A helical minibinder against an Actinomycetes DUF4188 protein

The surface covered by the binder was one face of a helix, together with neighbouring strands and loops, on a DUF4188 domain-containing protein from Actinomycetes. It was largely hydrophobic, with arginines at its edges. All structures and outcomes described here were computed, and no affinity was measured.

Target sequence: MSEIFPGRWTARLDSGSPDDTGVVLFLIGMRVNKWWRVDQYVWVFLAMARMLRHLAEHPEAGMIRARNWLGRTTMQVGYWRSLEHLVAFAADNDAPHAPAWRRYYRRASQSGAVGVWHETYLVGPGSFEAIYANMPLFGLAEAVGHAKVDRTTSSSRQRVARGRVSRQTAEAHAAR

Starting 64-residue binder: DKERRKIVLMYLAIALVVYKRYKNGDGDLDDVEVFVEFVFGYVDDPDDALLELILYYLKELFSQ

The predicted pose of the binder on its target:
């Protein structure tokens, strides 16, 4: 069971380096539309599972951390080091997800028995904030690190503003 | 309720298909391991009655 960090805390708000462009938030999942068509959705489910195992075993691919929620519509929340890493993984014909996409379009997409989805967000300092209370390490903080909340980071506006200042400072230095 | 029962049936059906393929030699133990890892290794909070029911039937299945 994960250890709870008592009290209020947040994710690290700045990049820490001039070259850090933030993280990529990747949401992906499936929805079982026709629950009786097990033949249509079991292999999509296993393909999703194999993708997560592969990425956990190969951190060089660029996925920092993923969390997953099960149900009729599943959702995997993944934090990636960069869009370049995510795109390279998506284009990799030897990765476990490539055969699943071919199989989906060949077998399942026309029947409508299984839906698939994903959303991709490029998230840098100034474009996110987080707050946690009595939580274990979770979500964004697993990807970028955790930090204490103080009186200058106690509100959502302050946390976004802190990240914007950090990004602007880094951009000014890079432009020199 | 009805929706929760469907979700339980869906995950039990997946488990049964994976198990039958393994027993019949059409699949392998890796399919079983991946399923177990995905359901139990990545779910953050497995404390509701749905997950307990799924866990109960999975334990029965893998005891065979």
């Amino acid at each position: 069971m994960s250890e709870i960090f008592p009290g209020r805390w947040t994710a690290r708000l700045d990049s820490g380096s001039p070259d850090d462009t933030g993280v990529v938030l990747f949401l992906i999942g499936m929805r079982v539309n026709k629950w009786w068509r097990v033949d249509q959705y079991v292999w999509v489910f296993l393909a999703m599972a194999r993708m997560l195992r592969h990425l956990a075993e190969h951190p060089e691919a660029g996925m920092i951390r993923a969390r997953n929620w099960l149900g009729r519509t599943t959702m995997q929340v993944g934090y990636w080091r960069s869009l370049e890493h995510l795109v390279a993984f998506a284009a990799d014909n030897d990765a476990p997800h490539a055969p699943a996409w071919r199989r989906y379009y060949r077998r399942a997409s026309q029947s409508g028995a299984v839906g698939v989805w994903h959303e991709t967000y490029l998230v840098g300092p100034g474009s996110f904030e987080a707050i946690y209370a009595n939580m274990p390490l979770f979500g964004l903080a697993e990807a970028v690190g955790h930090a204490k909340v103080d009186r200058t980071t106690s509100s959502s506006r302050q946390r976004v503003a802190r990240g914007r200042v950090s990004r602007q400072t880094a951009e000014a230095h890079a432009a020199r | 309720d009805k929706e929760r029962r469907k979700i339980v049936l869906m995950y039990l059906a997946i488990a049964l298909v994976v198990y039958k393929r393994y027993k019949n030699g059409d699949g392998d133990l890796d399919d079983v391991e991946v399923f177990v890892e995905f359901v139990f290794g990545y779910v953050d909070d497995p404390d509701d009655a749905l997950l307990e029911l799924i866990l109960y039937y999975l334990k029965e299945l893998f005891s065979q």

The binder's first helix lay across target Trp35, Val38, Tyr41, Val42 and Phe45 and reached the loop bearing Gly71 and Arg72. Its second helix covered target Ala49, Leu52 and Leu70 and presented acidic side chains to Arg50 and Arg53. Each variant was made from, and compared with, the best design up to that point, called the working design. All changes refer to the binder.

(1) V34D was predicted to leave binding about the same and was not kept. Val34, in the second helix, had packed against target Ala49, Arg50 and Arg53. Aspartate still touched Ala49 and formed a salt bridge with Arg53, but the Asp30–Arg50 and Glu37–Arg53 binder–target pairs disappeared, as did binder Phe35's contact with target Phe45. The new charge pair may merely have offset these losses.

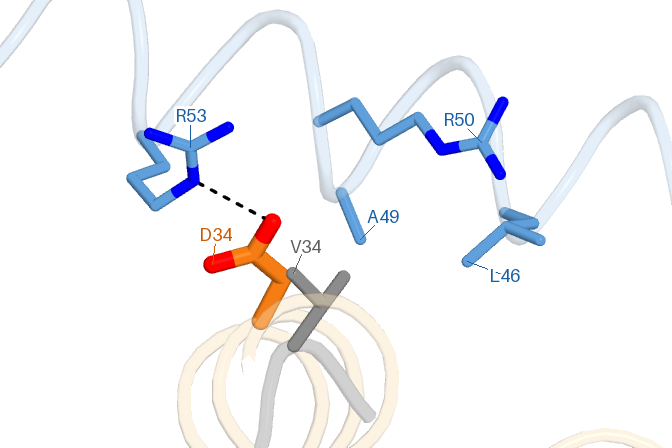
V34D beside target Ala49, Arg50 and Arg53, with the old side chain gray, the new one orange and target residues blue. Here and below, any dashes link polar atoms that lie close in one sampled model; the text follows the consensus of the predictions, so the two can differ.

(2) Together, F38W and Y42R made little difference to predicted binding and were set aside. Tryptophan kept the second-helix phenylalanine's contacts with target Phe45, Ala49, Leu52, Asn68 and Leu70 and added Met48, suggesting room for a larger ring. In the following loop, arginine lost Tyr42's contact with target Leu52, while binder Glu33 gained a salt bridge to target Arg53.

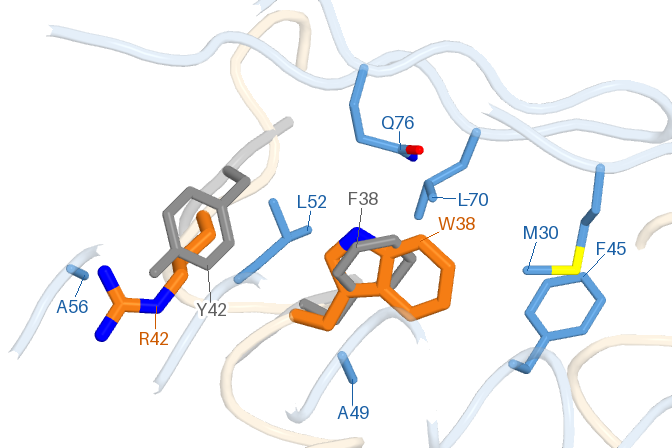
F38W and Y42R with target Phe45, Ala49, Leu52 and Leu70.

(3) M10Y with D30W was predicted to impair binding severely. Met10, in the first helix, had nestled among target Val32, Trp35, Tyr41 and Arg72, and Asp30, in the second, had paired with Arg50 and Arg53. The variant could not be placed reliably, and either bulky ring might have been responsible.

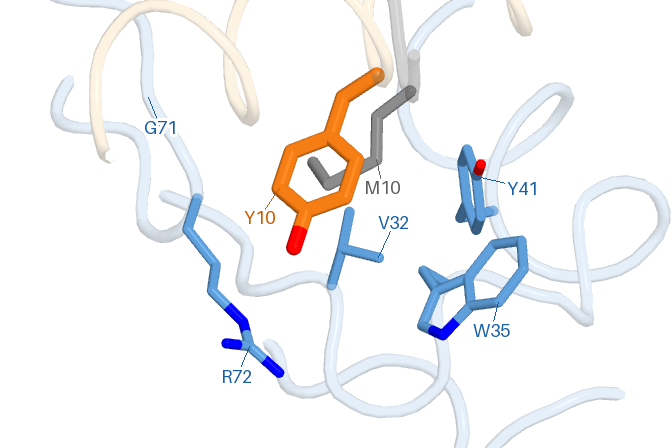
M10Y among target Val32, Trp35, Tyr41 and Arg72.

(4) Combining E3V and I14Y also greatly impaired predicted binding, leaving the binder's position uncertain. In the first helix, Glu3 had formed a salt bridge with target Arg72, and Ile14 had rested on Tyr41, Val42 and Phe45. Valine could not supply the charge, and tyrosine may have crowded the patch, but the effects were not separable.

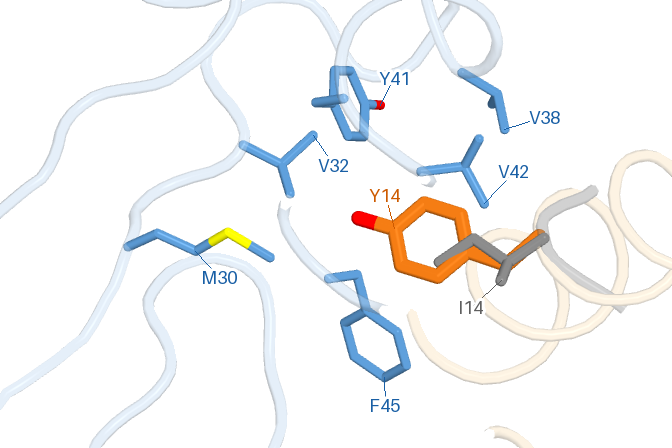
I14Y near target Tyr41, Val42 and Phe45.

(5) V34Q and D44Y were jointly predicted to impair binding. They put a longer, polar side chain against target Ala49 and removed the loop aspartate that had paired with target Arg67. No dependable binding geometry emerged to show which mattered.

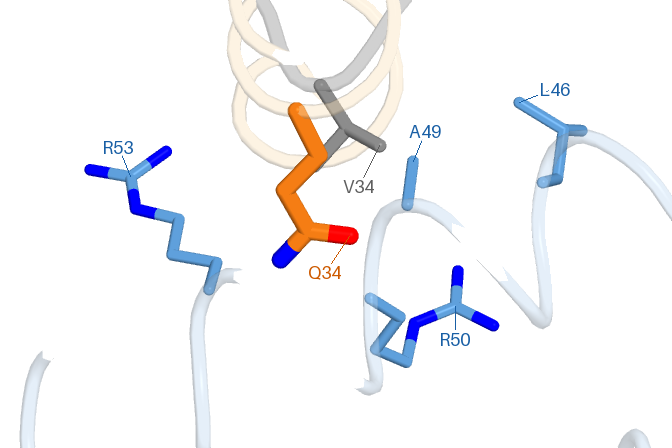
V34Q beside target Ala49, Arg50 and Arg53.

(6) For E37L with D44Y, the prediction was a large impairment of binding, again without a trustworthy placement. Glu37, in the second helix, and Asp44 had formed salt bridges with target Arg53 and Arg67, respectively. Losing both acids plausibly weakened attraction to these basic edges.

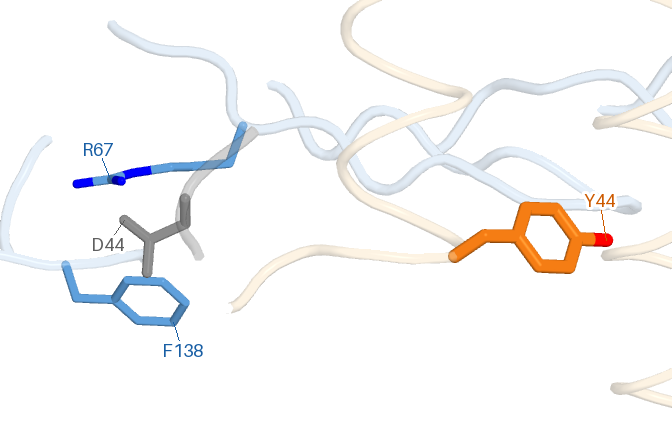
D44Y near target Arg67 and Phe138, with the variant laid onto the earlier design's pose.

(7) I14M with D30V was predicted to improve binding greatly, and this variant became the working design. Methionine kept the isoleucine's contacts with target Tyr41, Val42 and Phe45 and also reached Val38, perhaps because its flexible, unbranched chain fitted the surface better. Valine gave up the aspartate's salt bridges and only grazed target Arg50 and Arg53. Elsewhere, binder Glu33 paired with target Arg53 and binder Phe35 met target Leu46, while binder Val39 and Val43 left target Leu70 and Asp44 left target Arg67. The gain belonged to the two changes jointly.

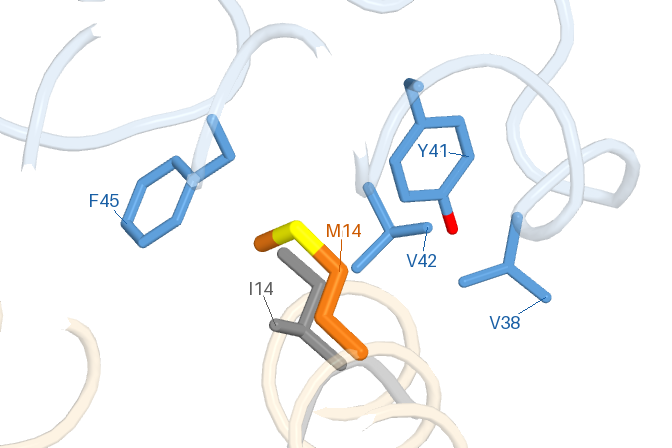
I14M against target Val38, Tyr41, Val42 and Phe45.

(8) M14L plus F35Q was predicted to impair binding sharply, and the complex could not be modelled with confidence. Leucine introduced a branch where methionine had spanned the patch from target Val38 to Phe45. Glutamine put a polar group where Phe35, in the second helix, had covered target Phe45 and Leu46. Either could have disrupted the hydrophobic centre.

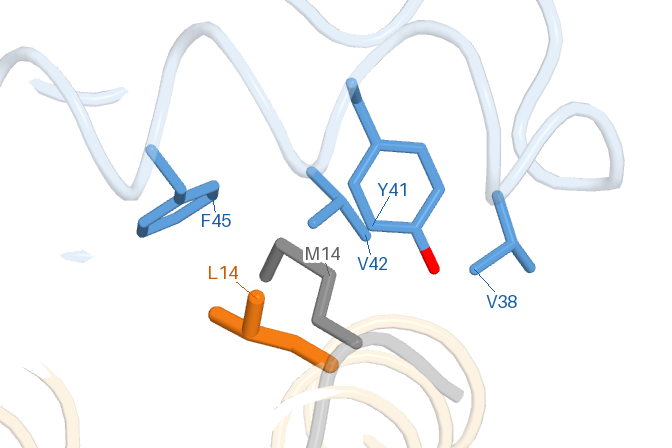
M14L against target Val38, Tyr41, Val42 and Phe45.

(9) The pair F35L and F38V impaired predicted binding. Leucine kept target Phe45 but lost Leu46. Valine retained target Phe45, Ala49 and Leu70 but fell short of Met48, Leu52 and Asn68, which Phe38 had reached in the working design. Binder Val39 also lost target Phe45. The smaller side chains apparently left this surface underfilled.

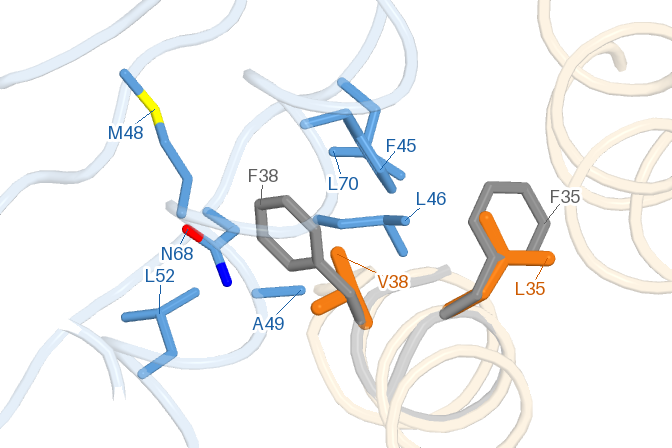
F38V and F35L with target Phe45, Leu46, Met48, Leu52 and Leu70.

(10) M10W with F38V was likewise predicted to impair binding. Valine shed the same contacts as before, and tryptophan kept target Val32, Trp35 and Arg72 but lost Tyr41. Binder Glu3 and Ile7 parted from target Arg72, and binder Val17 from target Val42, as though the large ring had nudged the first helix. Neither change was tested alone.

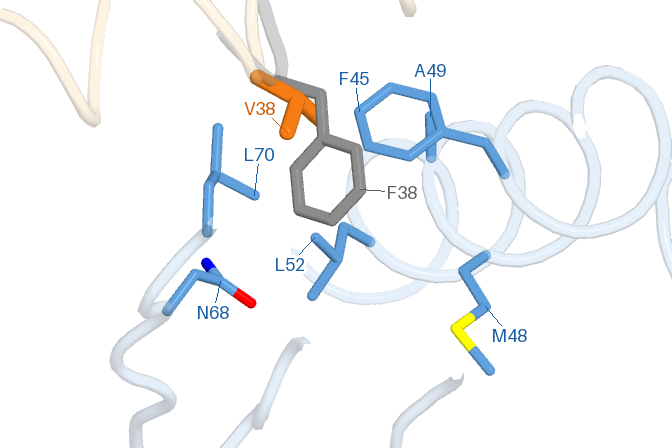
F38V with target Phe45, Met48, Ala49, Leu52, Asn68 and Leu70.

(11) Y42N was predicted to improve binding and was carried into the working design. The loop tyrosine had by now been resting on target Trp69 and Leu70, whereas asparagine made no lasting contact. Binder Phe38 newly reached target Gln76, so the smaller neighbour may have let it settle better. Simply vacating the site was not clearly enough, since arginine had also done so in variant 2 without benefit, albeit alongside F38W.

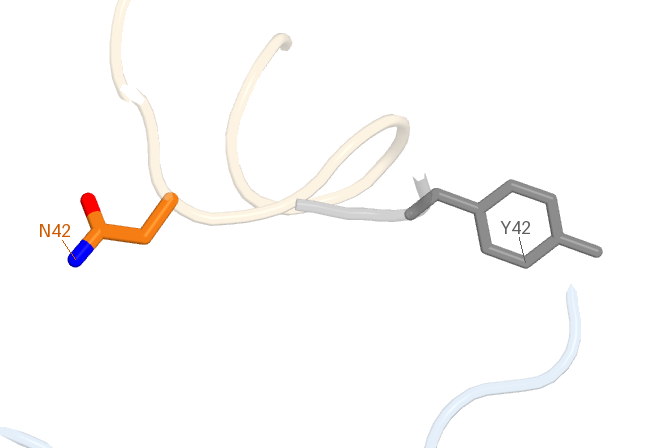
Y42N, with the old binder laid onto the new pose and no target residue close enough to draw.

(12) Predicted binding was impaired by K6R with Y11F, both in the first helix. Arginine, like lysine, packed on target Trp35 and held a positive charge near Arg72. Phenylalanine kept target Phe45 and Leu70 but lost the tyrosine's packing on Gly71 and its hydrogen bond to that residue's backbone. The missing hydroxyl was the likelier cause, though it was not isolated.

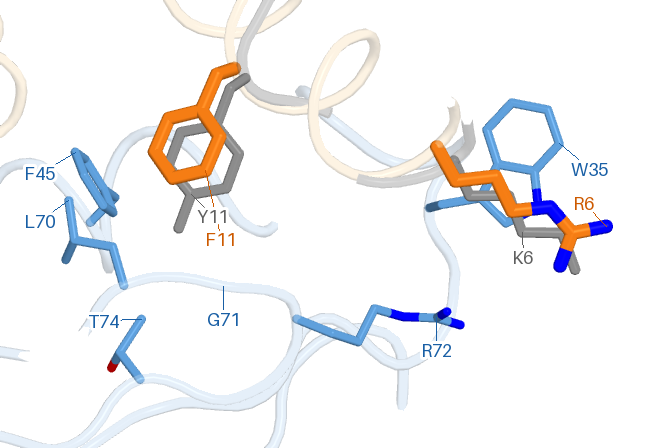
Y11F and K6R near target Trp35, Phe45, Leu70, Gly71 and Arg72.

(13) Y56K, in the third helix, was predicted to impair binding. Neither side chain engaged the target consistently, and the only difference was that binder Lys6 no longer lay close to the like charge of target Arg72. The contacts did not explain this result.

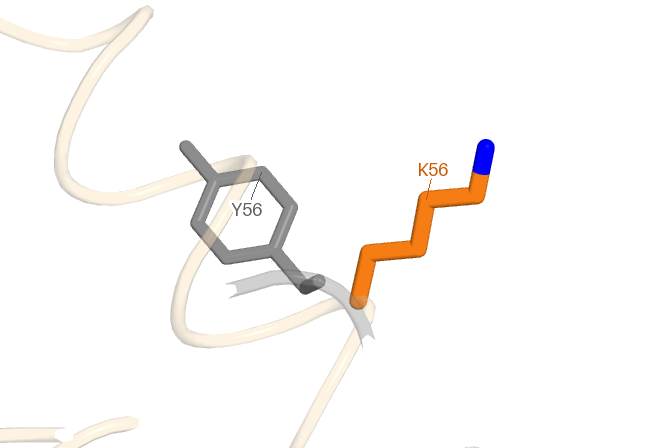
Y56K, with no target residue close enough to draw.

(14) P46Q, also in the third helix, impaired predicted binding. Proline had made no stable target contact, whereas glutamine packed on target Trp69 and hydrogen-bonded to the backbone of Asn68 and Leu70. Added contacts thus brought no benefit, possibly because the rigid proline had helped to shape the start of its helix.

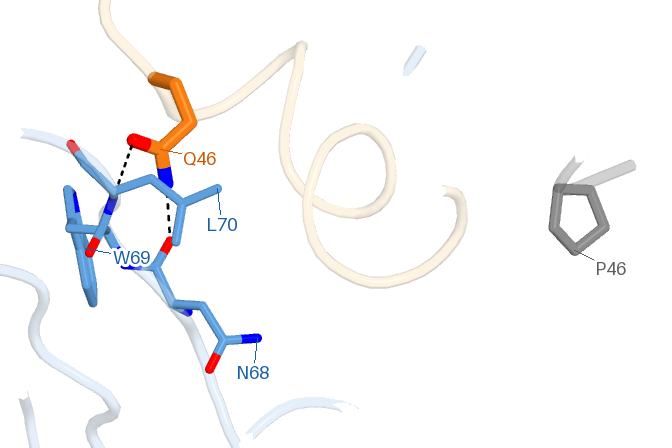
P46Q near target Asn68, Trp69 and Leu70, with the old binder laid onto the new pose.

(15) When V34I accompanied P46Q, binding was again predicted to be impaired. Isoleucine touched target Ala49, Arg50 and Arg53 as valine had, and glutamine repeated its new contacts. Binder Val18 lost target Leu46, and binder Asp28 and Val30 lost target Arg50. Since P46Q was unfavourable alone, the isoleucine's own effect remained unclear.

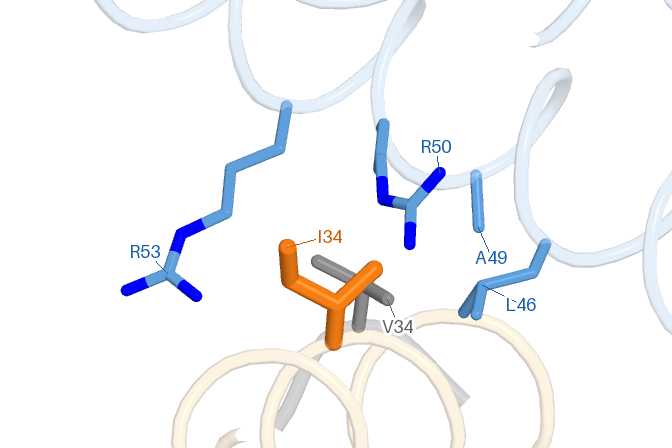
V34I beside target Ala49, Arg50 and Arg53.

(16) V18I with V30D left predicted binding essentially unchanged and was not retained. In the first helix, isoleucine added target Val42 to the valine's contact with Leu46, while binder Val17 lost that same target valine. Aspartate traded packing on target Arg50 for salt bridges with Arg50 and Arg53, as binder Asp28 and Glu33 lost theirs. The acids seemed to substitute for one another, and the tolerated reversal hinted that Met14 had contributed more than Val30 in variant 7.

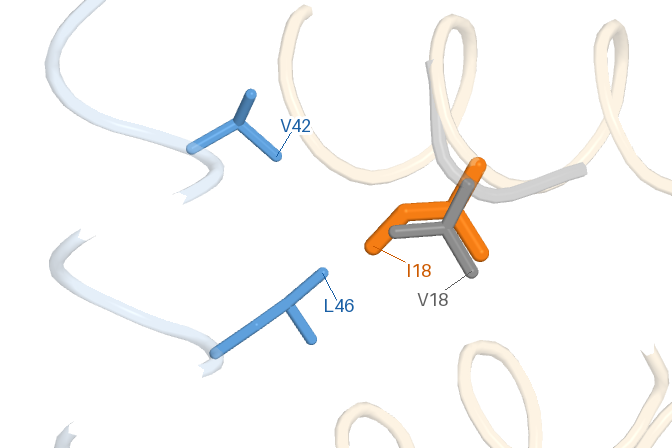
V18I beside target Val42 and Leu46.

(17) V39L was predicted to impair binding. This second-helix valine had touched target Phe45 and Leu70, but leucine kept only Leu70. Its longer, differently branched side chain apparently fitted less well between them.

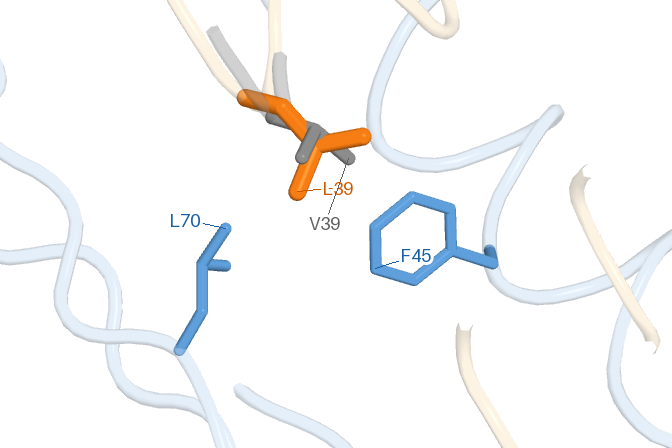
V39L near target Phe45 and Leu70.

(18) E3Q impaired predicted binding as well. Glutamate had formed a salt bridge with target Arg72, which the similarly sized but neutral glutamine scarcely reached. This pointed to the charge itself as the useful feature.

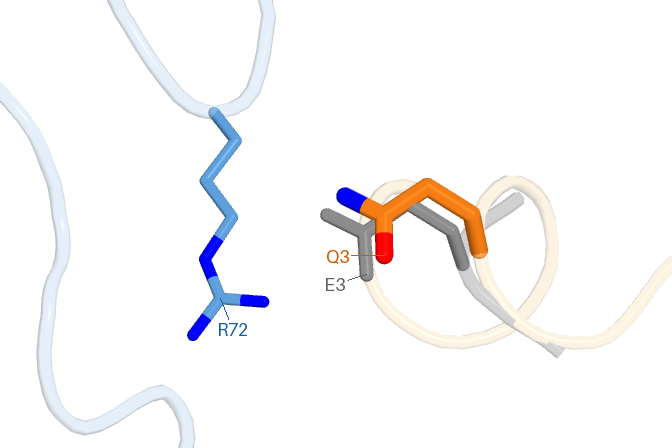
E3Q beside target Arg72.

The best design overall was variant 11, carrying I14M, D30V and Y42N. It had a confidently modelled interface and was predicted to bind far better than the starting design.

Final sequence: DKERRKIVLMYLAMALVVYKRYKNGDGDLVDVEVFVEFVFGNVDDPDDALLELILYYLKELFSQ

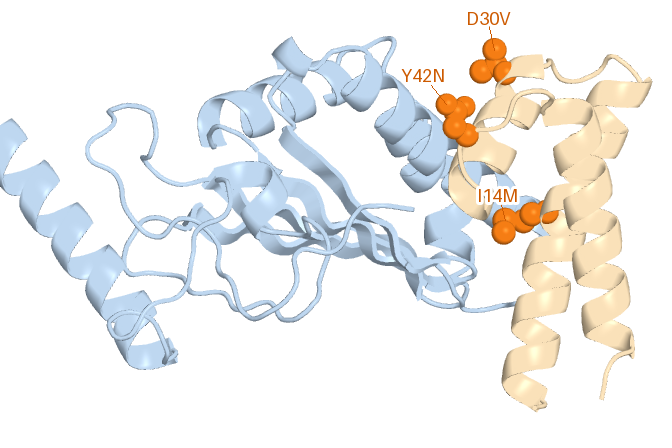
The final complex, with the target pale blue, the binder pale orange and side chains that differ from the start shown as orange spheres.

The predictions favoured close hydrophobic coverage around target Phe45. On the binder, this meant flexible methionines at positions 10 and 14, phenylalanine at 35, a large aromatic ring at 38 and a compact valine at 39, with Tyr11 hydrogen-bonding to the backbone of target Gly71. Several of these preferences rested on paired changes and were correspondingly tentative. At the edges, the predictions favoured glutamate at position 3 for target Arg72 and some acidic partners for Arg50 and Arg53, although position 30 accepted either valine or aspartate. Away from the core, they favoured asparagine over tyrosine at 42 and the retention of Pro46 and Tyr56. They argued against bulky rings at 10 or 14, smaller or polar replacements at 35, valine at 38, leucine at 39 and neutralising Glu3, and they showed that extra contacts alone need not improve predicted binding.